Binder design against a DUF971 domain-containing protein

The target is a DUF971 domain-containing protein from Endozoicomonadaceae.

Target sequence: MNRRIPTALNVHKISKELSLQYSSDESYKLKAEYLRVLSPSAEVRGHGNPVLQIGKLNIGIIEVEVIGCYAIQISFDDGHDSGIYSWDYLYDLCLNHDTHWDNYIQKIHEAGASRDPAISTVRFL

Starting minibinder: SLEEEAEREDSADISLRLDPRAISEAEAERRVRRIRERFGARFRIRGVLIPVEGEPPLLVIVTPLN

Predicted complex (target, then binder):
């Protein structure tokens, strides 16, 4: 069983994306927001009860570091850097992007929350 | 913007120069050096050999310097 390991990772600071190249014919671009709200950190995973990440619309990527031989750590411009993205998880995020994203958008809607950081910090009762 | 489009074009060019096949350490070093010669003034270029059986695949990580 071969793990799917990218051959290139390109950080795009202006468009706020991570590009992943797997072969000449297989590449993906993932928004920093998408990576941030699906971060596999303990903060986000909530010990089996994922914590809905809100207000992350404008999140950018500062840097990517390789961890051992099995993962990357992504540093985001809100200071979040505790997510360790395994090669398998990265590939799952690429292949199943629309499913993951639609699920996240549904959770935002059900919670009455917002991706906009200006709106998500203001609540009126 | 023209800067955003230029960054995307350079990143795409870097990615196209990469071969996903397992390669020797010497070949990996040559590929990373050639990429740095062309793009190192604008990008941080890091090459990583991922240990697997045989000749390990090369991963290149590209980050704009500013």
């Amino acid at each position: 069983m071969n793990r799917r390991i990218p051959t290139a990772l390109n950080v795009h600071k202006i468009s706020k994306e991570l590009s992943l190249q797997y072969s000449s014919d297989e590449s993906y671009k993932l928004k920093a927001e998408y990576l941030r709200v699906l971060s596999p950190s303990a903060e986000v995973r909530g010990h089996g009860n994922p914590v809905l990440q809100i207000g992350k619309l404008n999140i950018g990527i500062i840097e990517v570091e390789v961890i051992g031989c099995y993962a990357i750590q992504i540093s985001f411009d809100d200071g979040h850097d505790s997510g360790i993205y395994s090669w398998d998880y990265l590939y799952d995020l690429c292949l199943n992007h629309d499913t993951h994203w639609d699920n996240y958008i549904q959770k935002i809607h059900e919670a009455g929350a917002s991706r906009d950081p200006a709106i998500s910090t203001v609540r009126f009762l | 913007s023209l800067e955003e489009e230029a960054e995307r074009e350079d990143s795409a060019d870097i990615s196209l120069r990469l071969d996903p096949r397992a390669i020797s350490e010497a070949e990996a070093e040559r590929r990373v050096r050639r990429i740095r010669e062309r793009f190192g003034a604008r990008f941080r270029i890091r090459g990583v050999l991922i240990p697997v059986e045989g000749e390990p695949p090369l991963l290149v990580i590209v980050t704009p310097l500013n």

All structures here are modeled, and every effect on binding is an estimate untested by experiment.

1. Problem: The starting design is the first parent. A mutant changes its glutamate 3 to leucine, leucine 18 to glutamine and arginine 46 to isoleucine. Label the predicted effect on binding as gain, loss or neutral. Solution: A large loss. In the parent's first strand, Arg46 forms a salt bridge with target Glu65 and a hydrogen bond to the target's Val64 backbone. An isoleucine side chain can do neither. Binder Glu3 and Leu18 make little or no contact, so position 46 is the likeliest cause, though the mutant cannot be placed reliably and no swap is isolated.

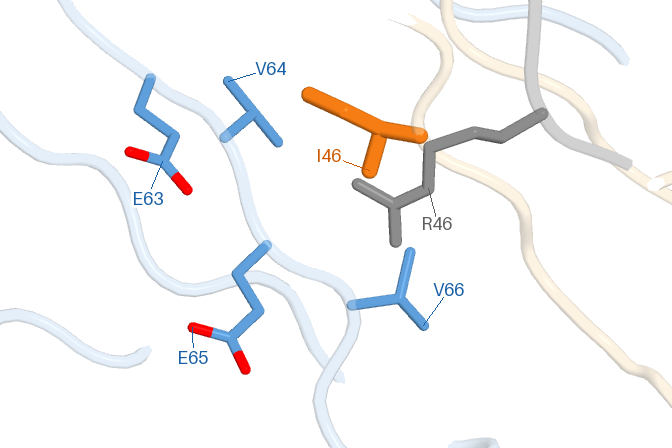
Arginine 46 to isoleucine beside target Glu63, Val64 and Glu65, with the old side chain gray, the new one orange and target residues blue. Dashes in these pictures mark polar contacts in a single prediction; some don't hold up in repeat predictions, and the text doesn't count them.

2. Problem: With serine 11 to asparagine, arginine 46 to alanine and threonine 63 to phenylalanine, is the mutant predicted to bind more tightly than the parent? Solution: No, far less tightly. No dependable complex emerges. Alanine removes the charge at binder position 46, and phenylalanine cannot copy the hydrogen bond from second-strand Thr63 to target Glu63. Its ring may also crowd target Val11, against which the threonine rests.

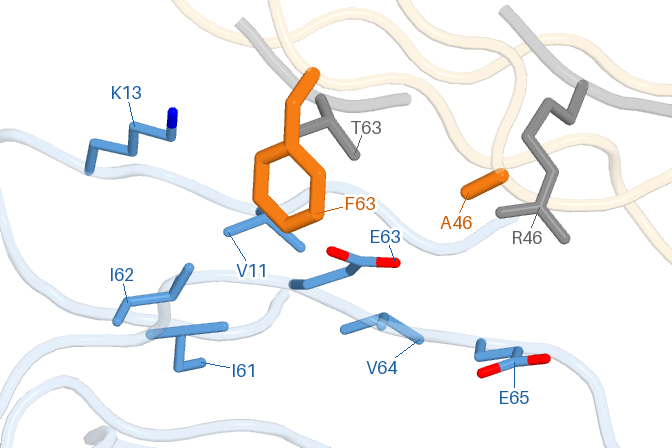
Threonine 63 to phenylalanine and arginine 46 to alanine, near target Val11, Glu63 and Glu65.

3. Problem: Does proline 57 to tyrosine make the binder less effective in the predictions? Solution: No, more effective. Pro57, in the second strand, has no lasting contact, whereas tyrosine lies against target Ile5 and Pro6 and hydrogen-bonds to the Ile5 backbone. A ring with a polar tip plausibly suits this mix of nonpolar side chains and exposed backbone. Elsewhere, binder Asp13 gains links to target His12 and Lys29, while binder Arg44 loses its salt bridge to target Glu65. This mutant becomes the parent.

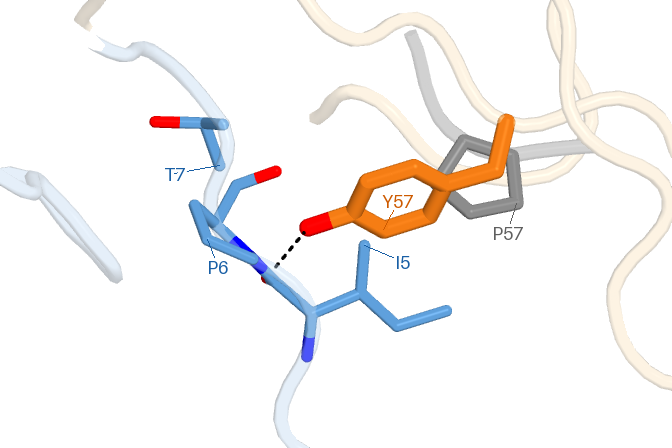
Proline 57 to tyrosine beside target Ile5, Pro6 and Thr7.

4. Problem: Is predicted binding worse or better with aspartate 13 to alanine? Solution: Worse. From the binder's first helix, Asp13 rests on target Asn10, hydrogen-bonds to target His12 and Ser19, and pairs with target Lys29. Alanine keeps none of these contacts, suggesting that this polar patch favors a carboxylate.

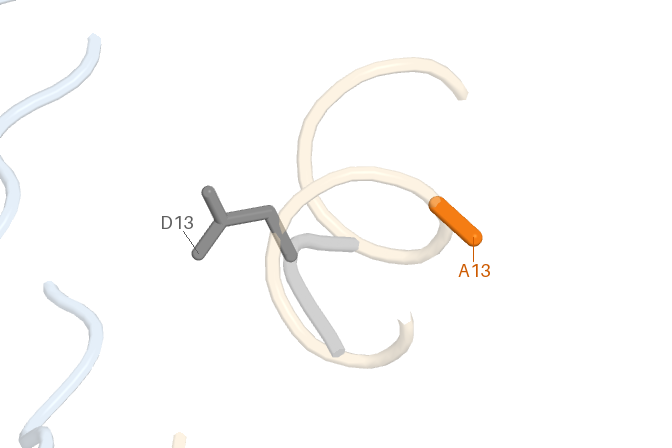
Aspartate 13 to alanine, with the parent superimposed on the mutant's pose.

5. Problem: Could aspartate 13 to alanine with proline 51 to glutamate give a tighter modeled hold? Solution: No, a far looser one. The mutant's placement is uncertain. Beyond losing the Asp13 network, it puts a charge where first-strand Pro51 meets target Cys69. The alanine swap alone costs less, so glutamate probably adds damage of its own.

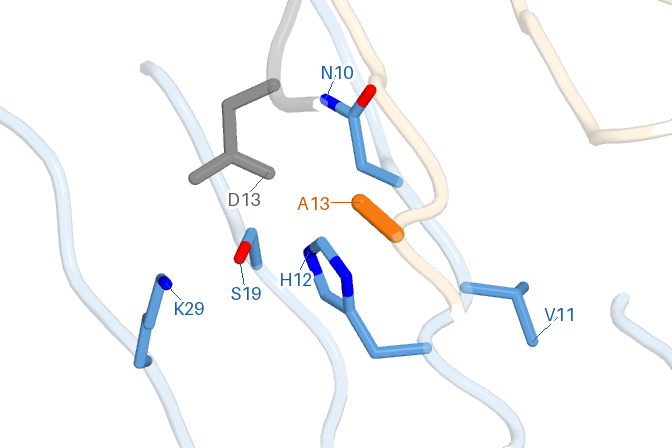
Aspartate 13 to alanine, overlaid on the parent's pose near target Asn10, His12, Ser19 and Lys29.

6. Problem: Compare the parent with a mutant carrying isoleucine 50 to valine and proline 64 to leucine: which is predicted to bind more tightly? Solution: The parent, by far. First-strand Ile50 reaches target Ile5, Cys69 and Trp87, but the shorter valine keeps only Cys69. Leucine gives up the proline's contacts with target Val11 and Lys13, and the binder shifts. Thinner packing at either site could be responsible.

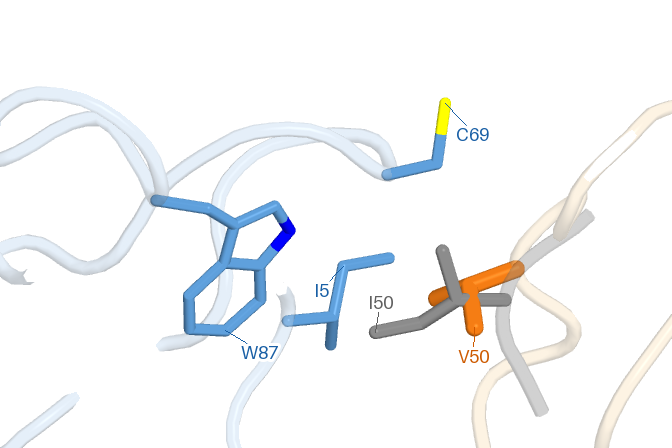
Isoleucine 50 to valine among target Ile5, Cys69 and Trp87.

7. Problem: Label proline 64 to valine as a predicted gain, loss or neutral change in binding. Solution: A loss. Near the binder's C-terminus, Pro64 fits against target Val11 and Lys13, which valine only grazes. Since leucine also misses these contacts, the proline's shape and rigidity seem to matter more than nonpolar character alone.

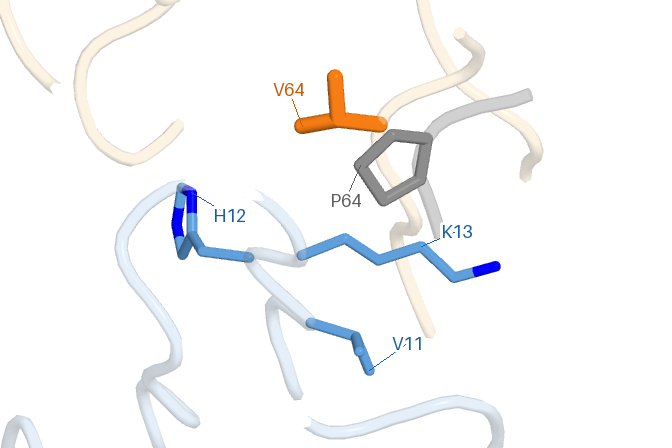
Proline 64 to valine beside target Val11, His12 and Lys13.

8. Problem: Is the arginine 17 to valine mutant expected to bind more tightly than the parent? Solution: No, far less tightly. This loop arginine only brushes target Ser24, and valine only brushes target Thr7 and Ala8, so local contacts explain little. The cost may be indirect: the binder moves, breaking hydrogen bonds from its Asp10 to target Ser15 and from its Asp13 to target His12 and Ser19.

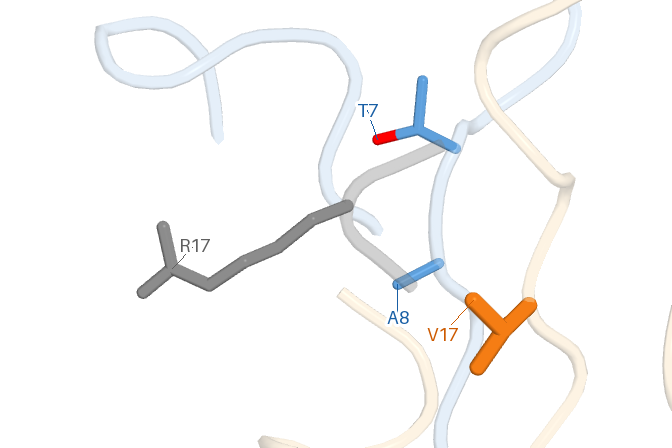
Arginine 17 to valine near target Thr7 and Ala8, with the parent superimposed on the mutant's pose.

9. Problem: Do arginine 46 to lysine and leucine 59 to arginine make predicted binding less effective? Solution: Yes, much less effective. No convincing arrangement is found. Second-strand Leu59 nestles against target Pro6, Thr7, Ala8, Leu9 and Trp87, a largely nonpolar site likely to resist a buried charge. Lysine stays positive but may not span target Glu63, Val64 and Glu65 as arginine does. Either swap could contribute.

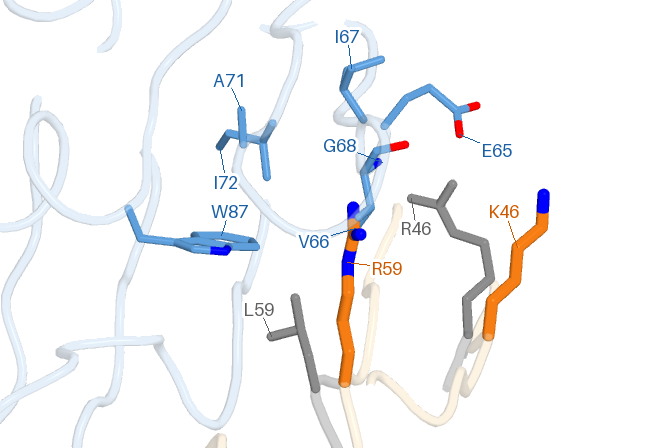
Leucine 59 to arginine and arginine 46 to lysine, overlaid on the parent's pose near target Glu65, Val66 and Trp87.

10. Problem: Is computed binding worse or better with aspartate 13 to tyrosine? Solution: Far worse. Tyrosine touches and hydrogen-bonds to target Gln21 but abandons target Asn10, His12, Ser19 and Lys29. The binder shifts, and its Pro20 leaves target Thr7. Alanine fares less badly here, so the ring's bulk probably compounds the loss of charge.

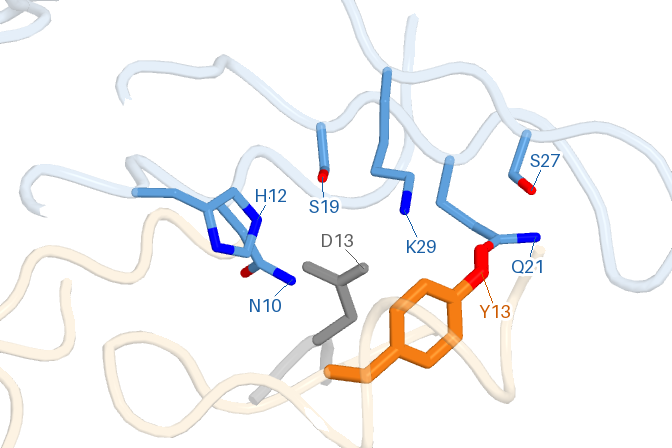
Aspartate 13 to tyrosine near target His12, Ser19, Gln21 and Lys29.

11. Problem: Could leucine 59 to tryptophan tighten the predicted hold on the target? Solution: No, it loosens greatly. Tryptophan still meets target Pro6, Leu9 and Trp87 but loses target Thr7 and Ala8. The binder repositions, and its Asp13 loses bonds to target Ser19 and Lys29. The site appears to select for size as well as nonpolar character.

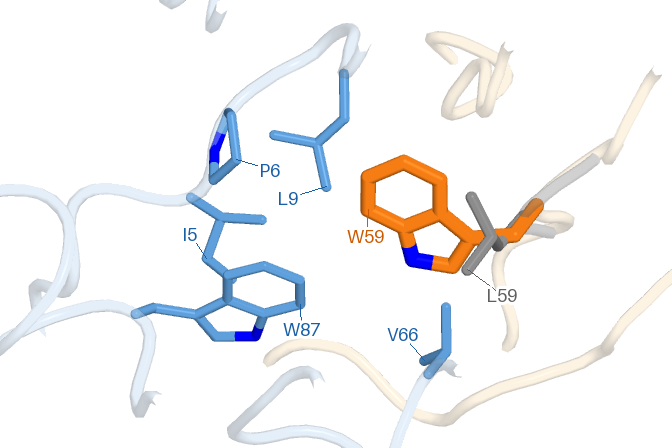
Leucine 59 to tryptophan near target Pro6, Leu9 and Trp87, with the parent superimposed on the mutant's pose.

12. Problem: Which is modeled to bind more tightly, the parent or a mutant with aspartate 10 to glutamate and arginine 17 to tyrosine? Solution: The parent, by a wide margin. In the first helix, Asp10 leans on target Ile14 and hydrogen-bonds to target Ser15 and to both residues' backbones. Glutamate's extra carbon could spoil that spacing. However, the mutant has no reliable pose, and replacing binder Arg17 with valine is costly by itself, so the cause stays open.

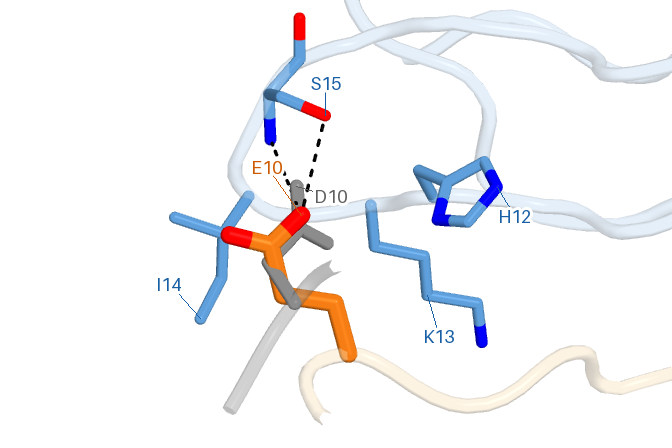
Aspartate 10 to glutamate beside target Lys13, Ile14 and Ser15.

13. Problem: Label arginine 46 to tryptophan as gain, loss or neutral for predicted binding. Solution: A large loss. The parent's arginine bridges to target Glu63 and Glu65 and donates a hydrogen bond to the target's Val64 backbone. With a bulky, neutral ring there, no trustworthy complex is found. This single swap supports the inference that the acidic patch favors arginine, as do the combined mutants containing isoleucine, alanine or lysine here.

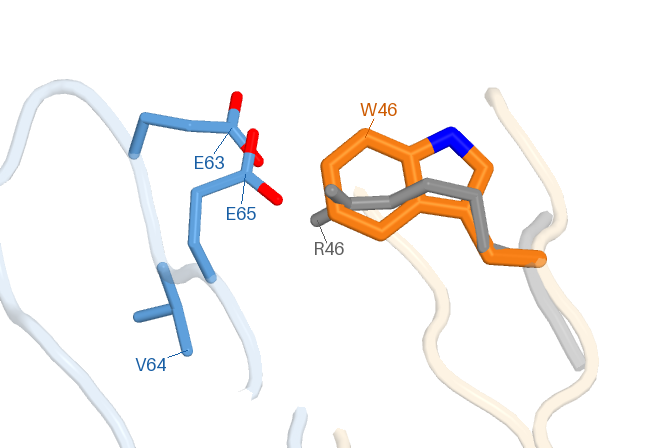
Arginine 46 to tryptophan, overlaid on the parent's pose near target Glu63, Val64 and Glu65.

14. Problem: Does glutamate 53 to valine give tighter predicted binding than the parent shows? Solution: No, weaker binding. This loop glutamate only skims target Met1 and valine makes no stable contact, which hardly explains the result. The binder does shift, however, and its Asp10 and Asp13 lose hydrogen bonds to the target, a possible indirect cause.

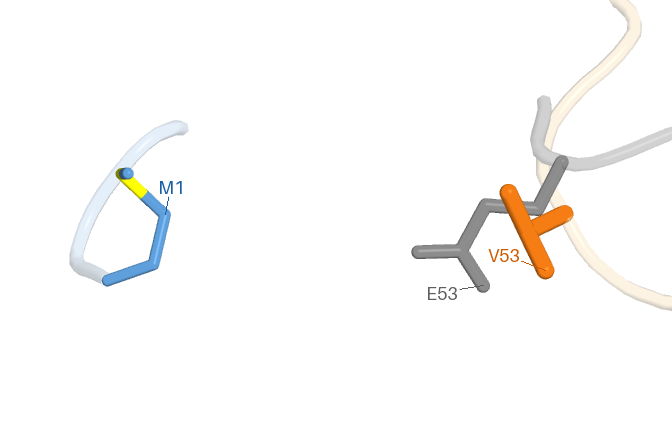
Glutamate 53 to valine near target Met1.

15. Problem: Is aspartate 13 to valine expected to make the binder less effective? Solution: Yes, less effective. Valine keeps none of the contacts with target Asn10, His12, Ser19 and Lys29, and the pose changes. Alanine, tyrosine and valine all lack aspartate's compact charged group, which likely explains their shared direction.

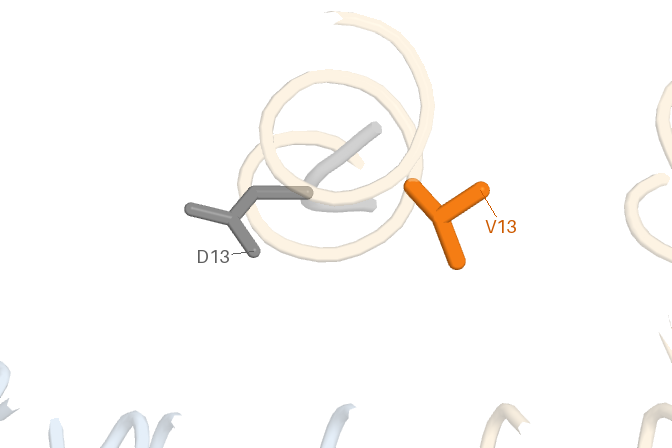
Aspartate 13 to valine, with the parent superimposed on the mutant's pose.

16. Problem: Is modeled binding worse or better with isoleucine 14 to valine, leucine 58 to tyrosine and isoleucine 61 to arginine? Solution: Far worse. The mutant cannot be positioned with confidence. Second-strand Ile61 sits against target Leu9, a poor partner for a charge. Binder Ile14 reaches target Asn10 through its backbone, and binder Leu58 scarcely meets target Thr7, so arginine is the leading suspect, though untested alone.

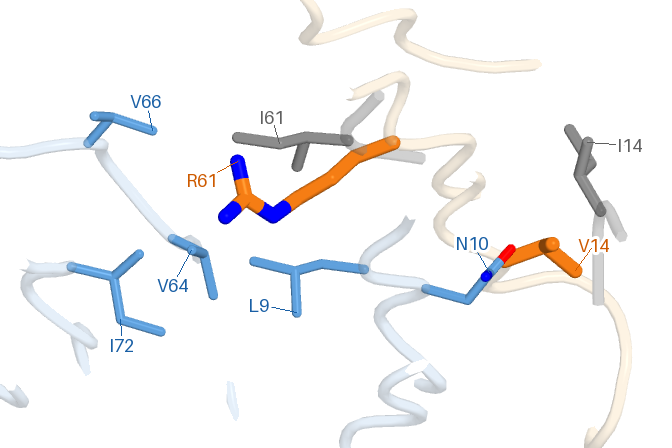
Isoleucine 61 to arginine and isoleucine 14 to valine, overlaid on the parent's pose near target Leu9, Asn10 and Val64.

17. Problem: Could serine 15 to glutamine, valine 52 to isoleucine and asparagine 66 to glutamine give a tighter predicted hold? Solution: Yes, a tighter hold. In the first strand, the larger isoleucine settles against target Ile5, which valine only grazes. Binder Gln15 has no steady partner, and terminal Gln66, like the asparagine, just brushes target Lys13. Elsewhere, binder Leu2 meets target Ile14 and the backbone of binder Leu18 gains hydrogen bonds to target Thr7 and Gln21, although binder Asp13 loses its salt bridge. No single swap can be credited, and all three pass into the new parent.

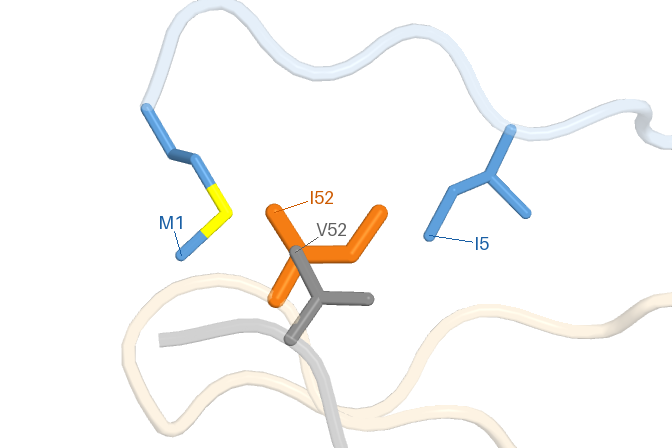
Valine 52 to isoleucine near target Met1 and Ile5.

18. Problem: Compare the parent with a mutant carrying alanine 6 to lysine and isoleucine 52 to valine: which is predicted to bind more tightly? Solution: The mutant. In the first helix, lysine lies against target Ile14 as alanine does, while the restored valine gives up close contact with target Ile5, so that packing seems dispensable. Binder Asp13 regains its bridge to target Lys29, and binder Asp10 no longer sits close to the like-charged target Glu17. Improved electrostatics may be the reason, though neither swap is isolated. Both are kept.

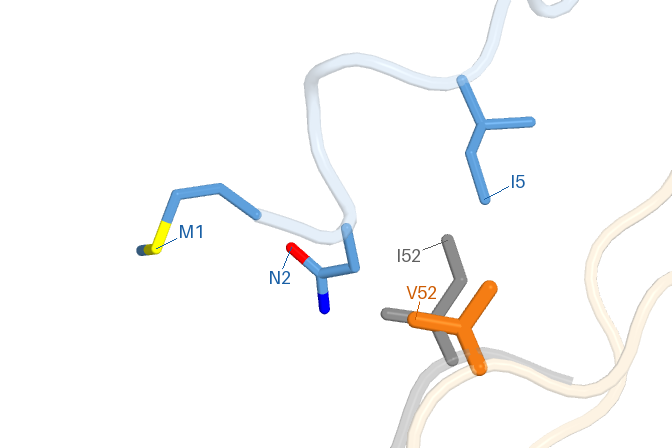
Isoleucine 52 to valine near target Met1, Asn2 and Ile5.

19. Problem: Label the predicted effect of proline 64 to glutamate on binding as gain, loss or neutral. Solution: A loss. Glutamate forms no salt bridge with nearby target Lys13 and only skims that residue and target Val11, both of which proline fits against. Binder Lys6 also loses its packing with target Ile14. Once more, the compact ring appears to suit this spot.

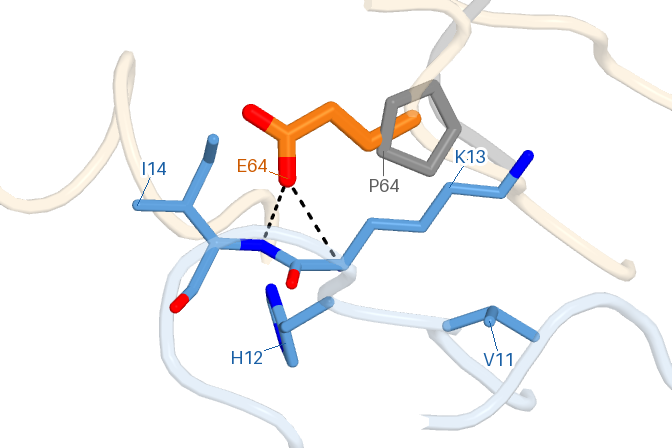
Proline 64 to glutamate beside target Val11, Lys13 and Ile14.

The best design overall is mutant 18: SLEEEKEREDSADIQLRLDPRAISEAEAERRVRRIRERFGARFRIRGVLIPVEGEPYLLVIVTPLQ

It differs from the start by alanine 6 to lysine, serine 15 to glutamine, proline 57 to tyrosine and asparagine 66 to glutamine. Its predicted binding is far better, and its interface is modeled with confidence.

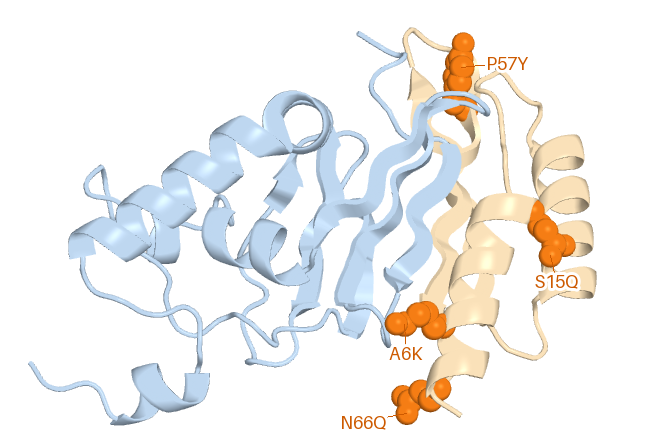
The final complex, with the target pale blue, the binder pale orange and side chains that differ from the start as orange spheres.

The predictions favor a binder whose second strand pairs, through the backbones of Val60 and Val62, with target Thr7, Leu9 and Val11. Around this pairing they favor medium-sized nonpolar side chains: binder Leu59 and Ile50 against target Trp87, and binder Ile61 against target Leu9. Proline suits binder position 64 and probably 51, though the evidence for positions 50, 51 and 61 comes only from combined swaps. Tyrosine is favored over proline at 57, even though its initial contacts do not persist in the final model.

The favored polar anchors are binder Arg46, facing target Glu63 and Glu65, and binder Asp13, facing target Asn10, His12, Ser19 and Lys29. The predictions argue against replacing either, against adding charge or much bulk at the nonpolar sites, and against assuming that lightly contacting binder loop residues such as Arg17 and Glu53 are free to change.